# Side-chain changes in a minibinder against an EthD family reductase

The target was an EthD family reductase from Alphaproteobacteria, and the sequence used may represent one domain of the protein. The binding site was mostly helical and was examined with a 92-residue minibinder. All structures and binding outcomes described here were computed rather than measured.

Target sequence: MLTLCAYYEGDVPEGDRQRFDDHVRNIHLPLVARYPGLHSLRYHRGTPWNGAGPDHYLAFELGFASRADFDRAMASDIRRQAREDVGNFLPLFRGTVRHVLHETDDIPVPG

Starting binder sequence: SNMSLSEMIFQLKKIIYYLELYVNIDDDDLPDWVPEEYKDEEKLLEDAIKLLDEVGEELKKYDEKAPDYKRALKDFEEMKEAIKELYEKINR

Computed backbone of the complex, before any changes:
Amino acid sequence: MLTLCAYYEGDVPEGDRQRFDDHVRNIHLPLVARYPGLHSLRYHRGTPWNGAGPDHYLAFELGFASRADFDRAMASDIRRQAREDVGNFLPLFRGTVRHVLHETDDIPVPG
Amino acid sequence: SNMSLSEMIFQLKKIIYYLELYVNIDDDDLPDWVPEEYKDEEKLLEDAIKLLDEVGEELKKYDEKAPDYKRALKDFEEMKEAIKELYEKINR
Repeated sequence: MLTLCAYYEGDVPEGDRQRFDDHVRNIHLPLVARYPGLHSLRYHRGTPWNGAGPDHYLAFELGFASRADFDRAMASDIRRQAREDVGNFLPLFRGTVRHVLHETDDIPVPG
Repeated sequence: SNMSLSEMIFQLKKIIYYLELYVNIDDDDLPDWVPEEYKDEEKLLEDAIKLLDEVGEELKKYDEKAPDYKRALKDFEEMKEAIKELYEKINR
């Protein structure tokens, strides 16, 4: 399994936060959910750890069952549309966006 | 039609975002996902200057007691400085 993460390291000023968050939840993520070959989609909001952080305001987590599925998603017109849509919210963000691609193994949790 | 102050500031932040992308990439390498209306650097800079002036004029209609005036003024001053720097980079 491959997992593509986008970490939004920074903040959104308070006056822009509702516009940013509403667009991400109501427009951007529904568009990303249409990626061909996408297996899972998670949206993480950073929260403090040991009284420190968060290091990222939000993270997108895109799971793919195979390299072939990942490649199909990355070549799709839906991805082109999603890249275009970034211009509708990223201008409100103060910080950096870091992309990391993972090879992911699920470890069963006893229960 | 009349955009609100908040909408004008948002649109100006978008223009600045694309201008900064443009100055960090060779003209021939502009990505295909950039919307057509944001591909003409000279026009985009002209639009930024005009819209910045419009934001400045709209701010004059507010008094210092209006909600969010201090924040809008801060955004205006930051965008003005960003556009000044972009203008110098593009016209060098």

On the target, the site comprised G15, D16 and R19, a stretch from R80 to L92, and the loop residue R94. The binder faced it with helix 1, a loop carrying W33 and P35, and helix 3. Each variant was made from the running best, initially the starting design, and compared with it. Changed positions always belong to the binder.

## Y to R at position 17, R to K at 71 and E to L at 78

Binder Y17, in helix 1, packed against target G87, L90 and P91. In helix 3, R71 lay against target G15, and E78 formed a salt bridge with target R94. The variant was predicted to bind far less tightly than the running best, and no reliable pose emerged. Putting a charge on a nonpolar patch and removing a salt bridge were both plausible costs, but their effects could not be separated.

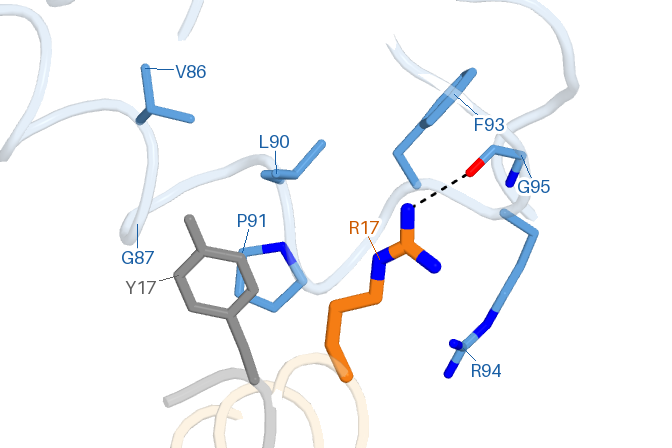
Y to R at position 17 near target G87, L90 and P91, with the old side chain in gray, the new one in orange and target residues in blue. The close-ups each come from a single predicted structure, whose polar contacts are dashed; a bond that most other predictions lack is treated as absent in the text.

## K to D at position 13, Y to H at 17 and R to P at 71

Binder K13, in helix 1, formed a salt bridge with target D16, while Y17 covered the patch around target P91 and R71 touched target G15. The calculation flagged a large possible affinity loss and left the binder's placement uncertain. Aspartate may have repelled D16, histidine offered a smaller, more polar ring, and proline may have disrupted helix 3.

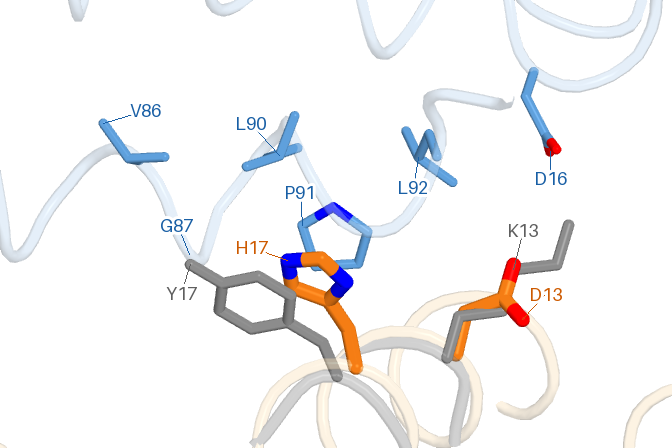
K to D at position 13 and Y to H at 17, overlaid on the earlier pose, with target D16, G87, L90 and P91.

## K to Q at position 13 and Y to I at 17

These changes replaced the lysine paired with target D16 and the ring resting on target G87, L90 and P91. Predicted binding was much weaker, with no dependable model of the complex. Glutamine cannot form a salt bridge, and isoleucine lacks the reach and flat face of tyrosine, so either change could have been responsible.

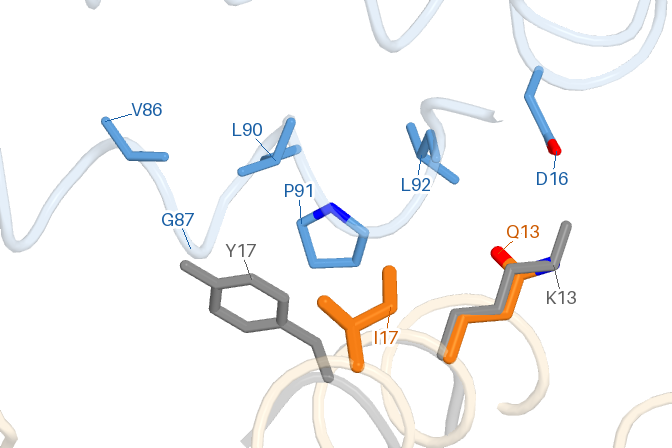
K to Q at position 13 and Y to I at 17, overlaid on the earlier pose, with target D16, G87, L90 and P91.

## F to M at position 10

Binder F10, in helix 1, packed against target R19, N88 and L92. With methionine in its place, the binder's hold was expected to loosen sharply, and the pose was unresolved. Hydrophobicity alone appeared insufficient. A rigid ring can lie against arginine and leucine side chains in a way that flexible methionine probably could not reproduce.

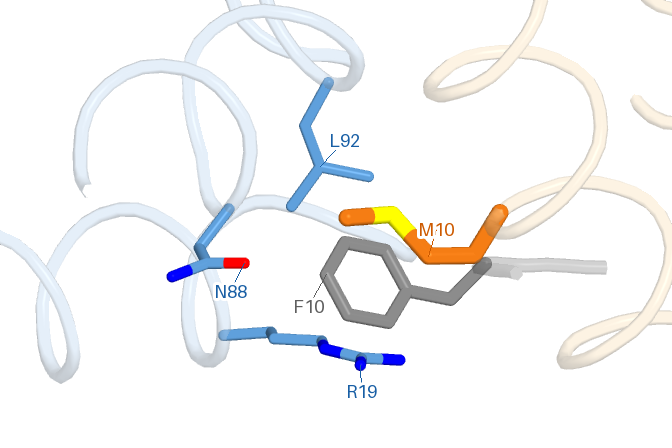
F to M at position 10, with target R19, N88 and L92.

## F to D at position 10

This change put a short acidic side chain in place of the ring that met target R19, N88 and L92. Modelled binding deteriorated greatly versus the running best, and the binder could not be placed with confidence. Any attraction to R19 apparently failed to make up for the lost packing. Together with the methionine result, this suggested a need for an aromatic ring.

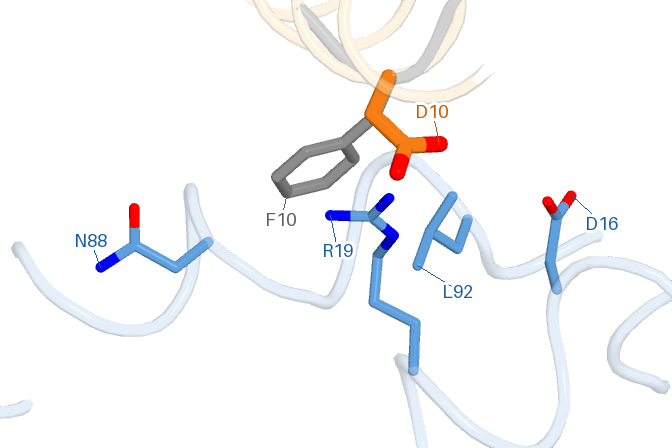
F to D at position 10, overlaid on the earlier pose, with target D16, R19, N88 and L92.

## Y to V at position 17, R to F at 71 and E to Q at 78

Binder Y17 contacted the patch around target P91, R71 contacted target G15, and E78 paired with target R94. Benchmarked against the running best, the variant ranked far lower for predicted binding and gave no trustworthy pose. Valine was probably too short to cover the patch, although the two changes in helix 3 may also have contributed.

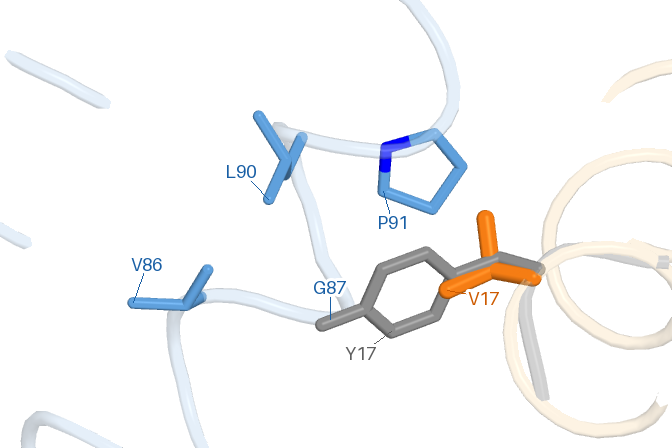
Y to V at position 17, overlaid on the earlier pose, with target V86, G87, L90 and P91.

## Y to E at position 17

Here the tyrosine lying on target G87, L90 and P91 was the only residue replaced. The variant was expected to bind far less tightly than the running best, and its binding mode was undefined. These target residues offer no charged partner for a carboxylate, so glutamate likely sacrificed packing while adding a charge that was costly to bury.

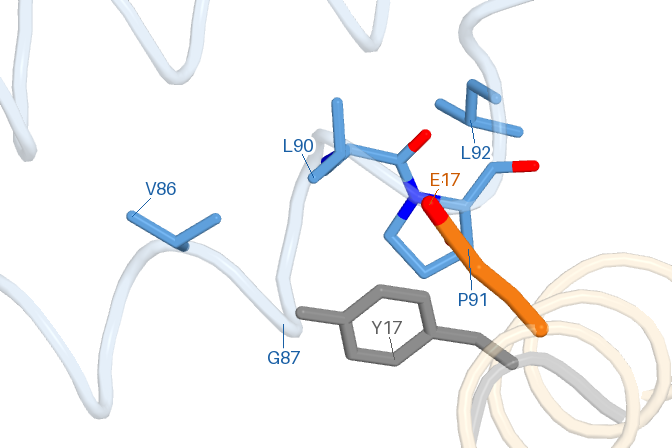
Y to E at position 17, overlaid on the earlier pose, with target V86, G87, L90 and P91.

## Y to W at position 17

This change exchanged the tyrosine on target G87, L90 and P91 for a larger aromatic residue. The calculation flagged a possible affinity gain, and the variant became the running best. W17 kept those contacts and also reached target V86. Glycine leaves the helix backbone exposed, and the broad indole probably covered that surface and the neighboring proline more fully. This reading also fitted the earlier variants, which all had smaller or charged residues here.

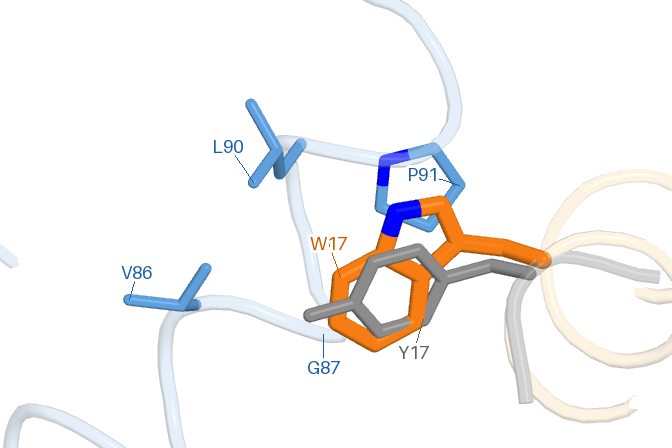
Y to W at position 17, with target V86, G87, L90 and P91.

## K to Y at position 13 and W to V at 17

Binder K13 still paired with target D16, and W17 now spanned target V86, G87, L90 and P91. Computed binding after the two changes was much weaker, and no convincing pose was found. The variant gave up both a salt bridge and a large packing surface, and a ring at position 13 apparently did not compensate.

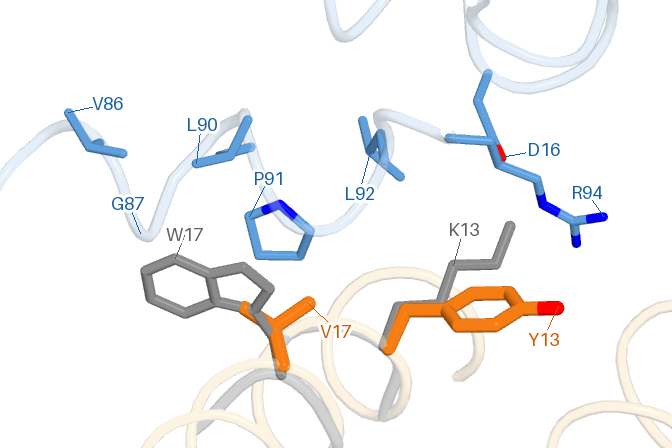
K to Y at position 13 and W to V at 17, overlaid on the earlier pose, with target D16, V86, G87, L90 and P91.

## R to K at position 71

Binder R71, in helix 3, rested against target G15. With lysine there, the hold on the target was predicted to loosen. K71 kept the G15 contact and gained a salt bridge with target D16, but binder S6 lost its hydrogen bond to target R19. The new charge pair may have shifted the binder at the expense of helix 1, and it may have added little because K13 already engaged D16.

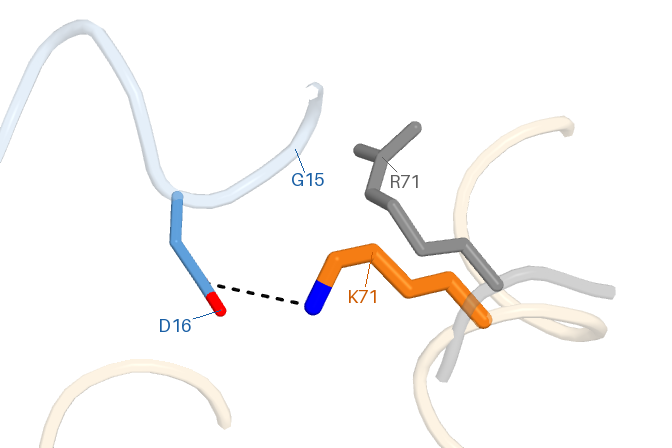
R to K at position 71, with target G15 and D16.

## K to R at position 39 and K to E at 50

Neither binder K39, in a loop, nor K50, in helix 2, made a persistent contact with the target. Modelled binding improved over the running best, and both changes were carried forward alongside W17. The new residues also lacked stable target contacts, so the interface did not explain the gain. An effect on the binder's own fold or overall charge was possible, but neither change was tested alone.

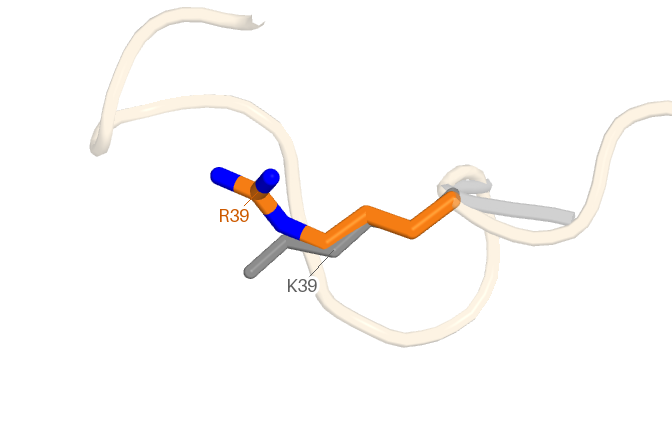
K to R at position 39, with no target residue close enough to be drawn.

## E to P at position 7, R to I at 71 and E to L at 78

Binder E7, in helix 1, formed a salt bridge with target R19, and E78 formed another with target R94. R71 by now only grazed target G15. Against the running best, the variant ranked far lower for predicted binding, without a reliable pose. Losing both salt bridges was a likely cause, and proline may also have distorted the start of helix 1.

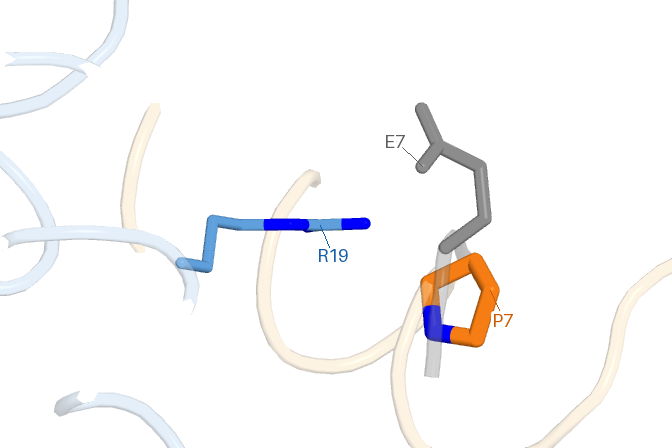
E to P at position 7, with target R19.

## W to Q at position 33

Binder W33 packed from its loop against target R83 and E84. The variant was predicted to bind less tightly than the running best. Q33 made only marginal contact with the same residues. The indole had probably lain along their long side chains, which suggested that even a charged part of the target could favor a large ring over a smaller polar group.

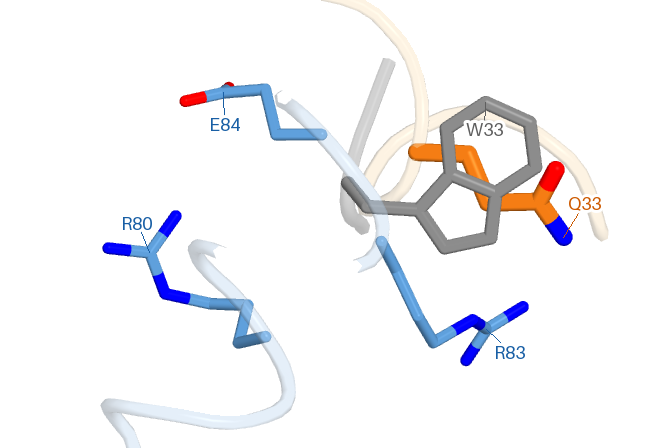
W to Q at position 33, with target R80, R83 and E84.

## K to F at position 14, P to I at 35 and K to E at 74

Binder K14, in helix 1, hydrogen-bonded to target N88 and packed against target P91. The loop residue P35 touched target E84, while K74, in helix 3, had no lasting target contact. A large possible affinity loss was flagged in the calculation, and the pose was uncertain. Phenylalanine could not supply the hydrogen bond, and removing proline may have loosened the loop, but no single change could be blamed.

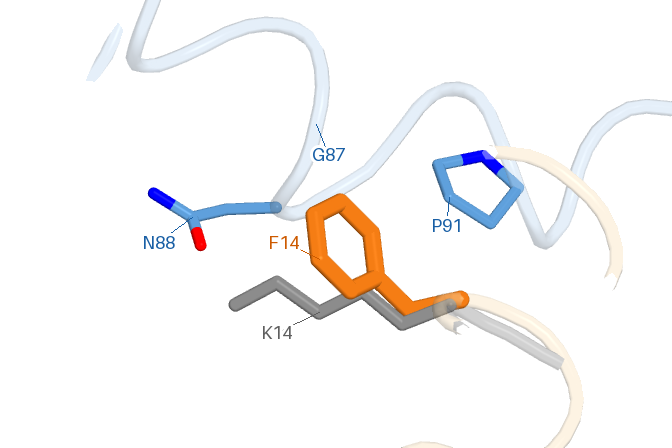
K to F at position 14, overlaid on the earlier pose, with target G87, N88 and P91.

## I to K at position 15, Y to L at 22 and V to K at 23

Binder I15, Y22 and V23 all lay in helix 1, and none contacted the target consistently. Predicted binding after these changes was stronger, and the variant became the running best. The replacements made no consistent target contacts either, leaving the gain without a direct explanation. Together they may have altered how helix 1 sat within the binder.

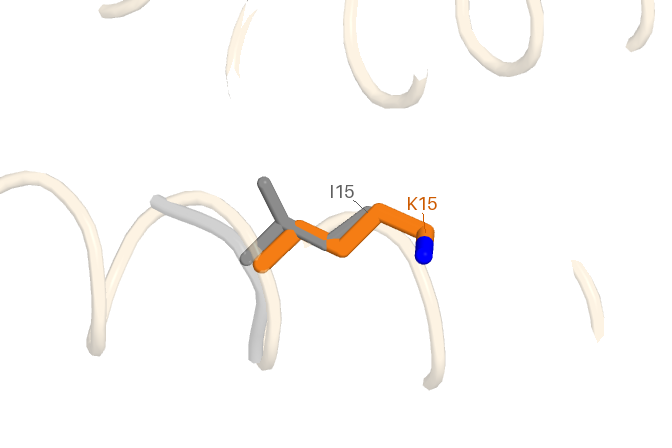
I to K at position 15, with no target residue close enough to be drawn.

## S to L at position 6, K to A at 14 and D to N at 32

Binder S6, in helix 1, hydrogen-bonded to target R19, K14 engaged target N88 and P91, and the loop residue D32 lay against target R80. With all three changes present, the binder's hold was expected to loosen greatly, and no credible pose was obtained. The variant removed two hydrogen-bonding side chains and a negative charge beside an arginine, any of which could have mattered.

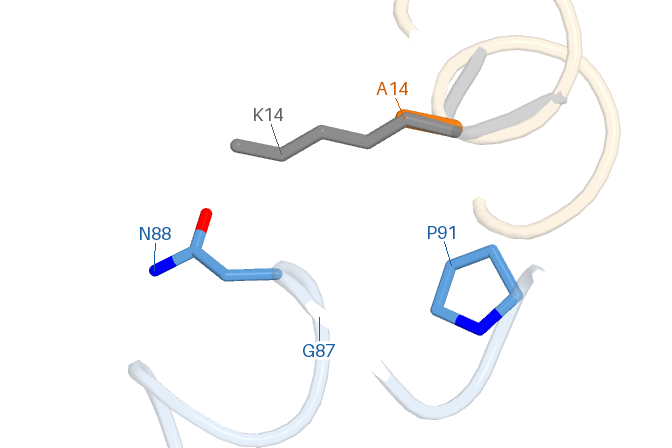
K to A at position 14, overlaid on the earlier pose, with target G87, N88 and P91.

## The final design

The best design overall combined Y to W at position 17, K to R at 39, K to E at 50, I to K at 15, Y to L at 22 and V to K at 23. It ranked far above the starting design for predicted binding, and its interface was modelled with confidence.

Final binder sequence: SNMSLSEMIFQLKKKIWYLELLKNIDDDDLPDWVPEEYRDEEKLLEDAIELLDEVGEELKKYDEKAPDYKRALKDFEEMKEAIKELYEKINR

Of the changed residues, only W17 made steady contact with the target. In the final model it packed on target G87, L90 and P91, though no longer on V86, and binder Y18 also touched G87. The helix 3 salt bridges to target R94 were absent. Like charges remained close between binder D75 and target D16, and between binder K13 and target R94.

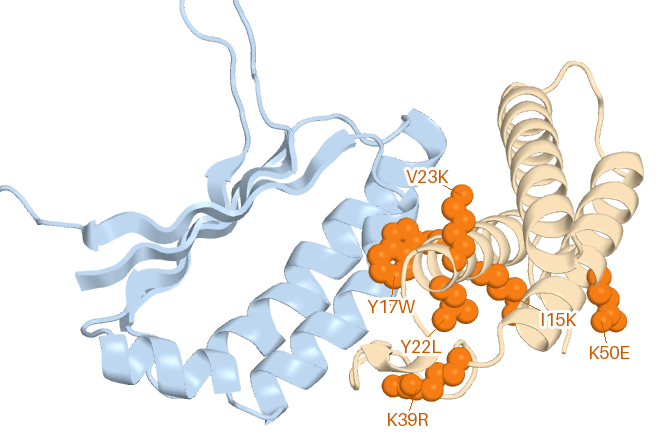
The final complex, with the target in pale blue, the binder in pale orange and the side chains that differ from the start as orange spheres.

## What this target wants from a binder

The predictions favored three aromatic anchors, each supported by single changes. These were phenylalanine at position 10 against target R19, N88 and L92, tryptophan at 17 over target G87, L90 and P91, and tryptophan at 33 along target R83 and E84.

Around them, the favored design kept a hydrogen-bonding S6 and an acidic E7 for target R19, a basic K13 for target D16, and K14 for target N88 and P91. Its loop kept D32 beside target R80 and P35 against target E84. These residues were changed only in combinations, so their individual importance was less certain.

The predictions argued against smaller, flexible or charged replacements for the anchors. They also disfavored lysine at position 71 despite its added salt bridge, and both variants that put proline into a contacting helix. Positions away from the interface appeared worth varying, since two such sets of changes improved computed binding.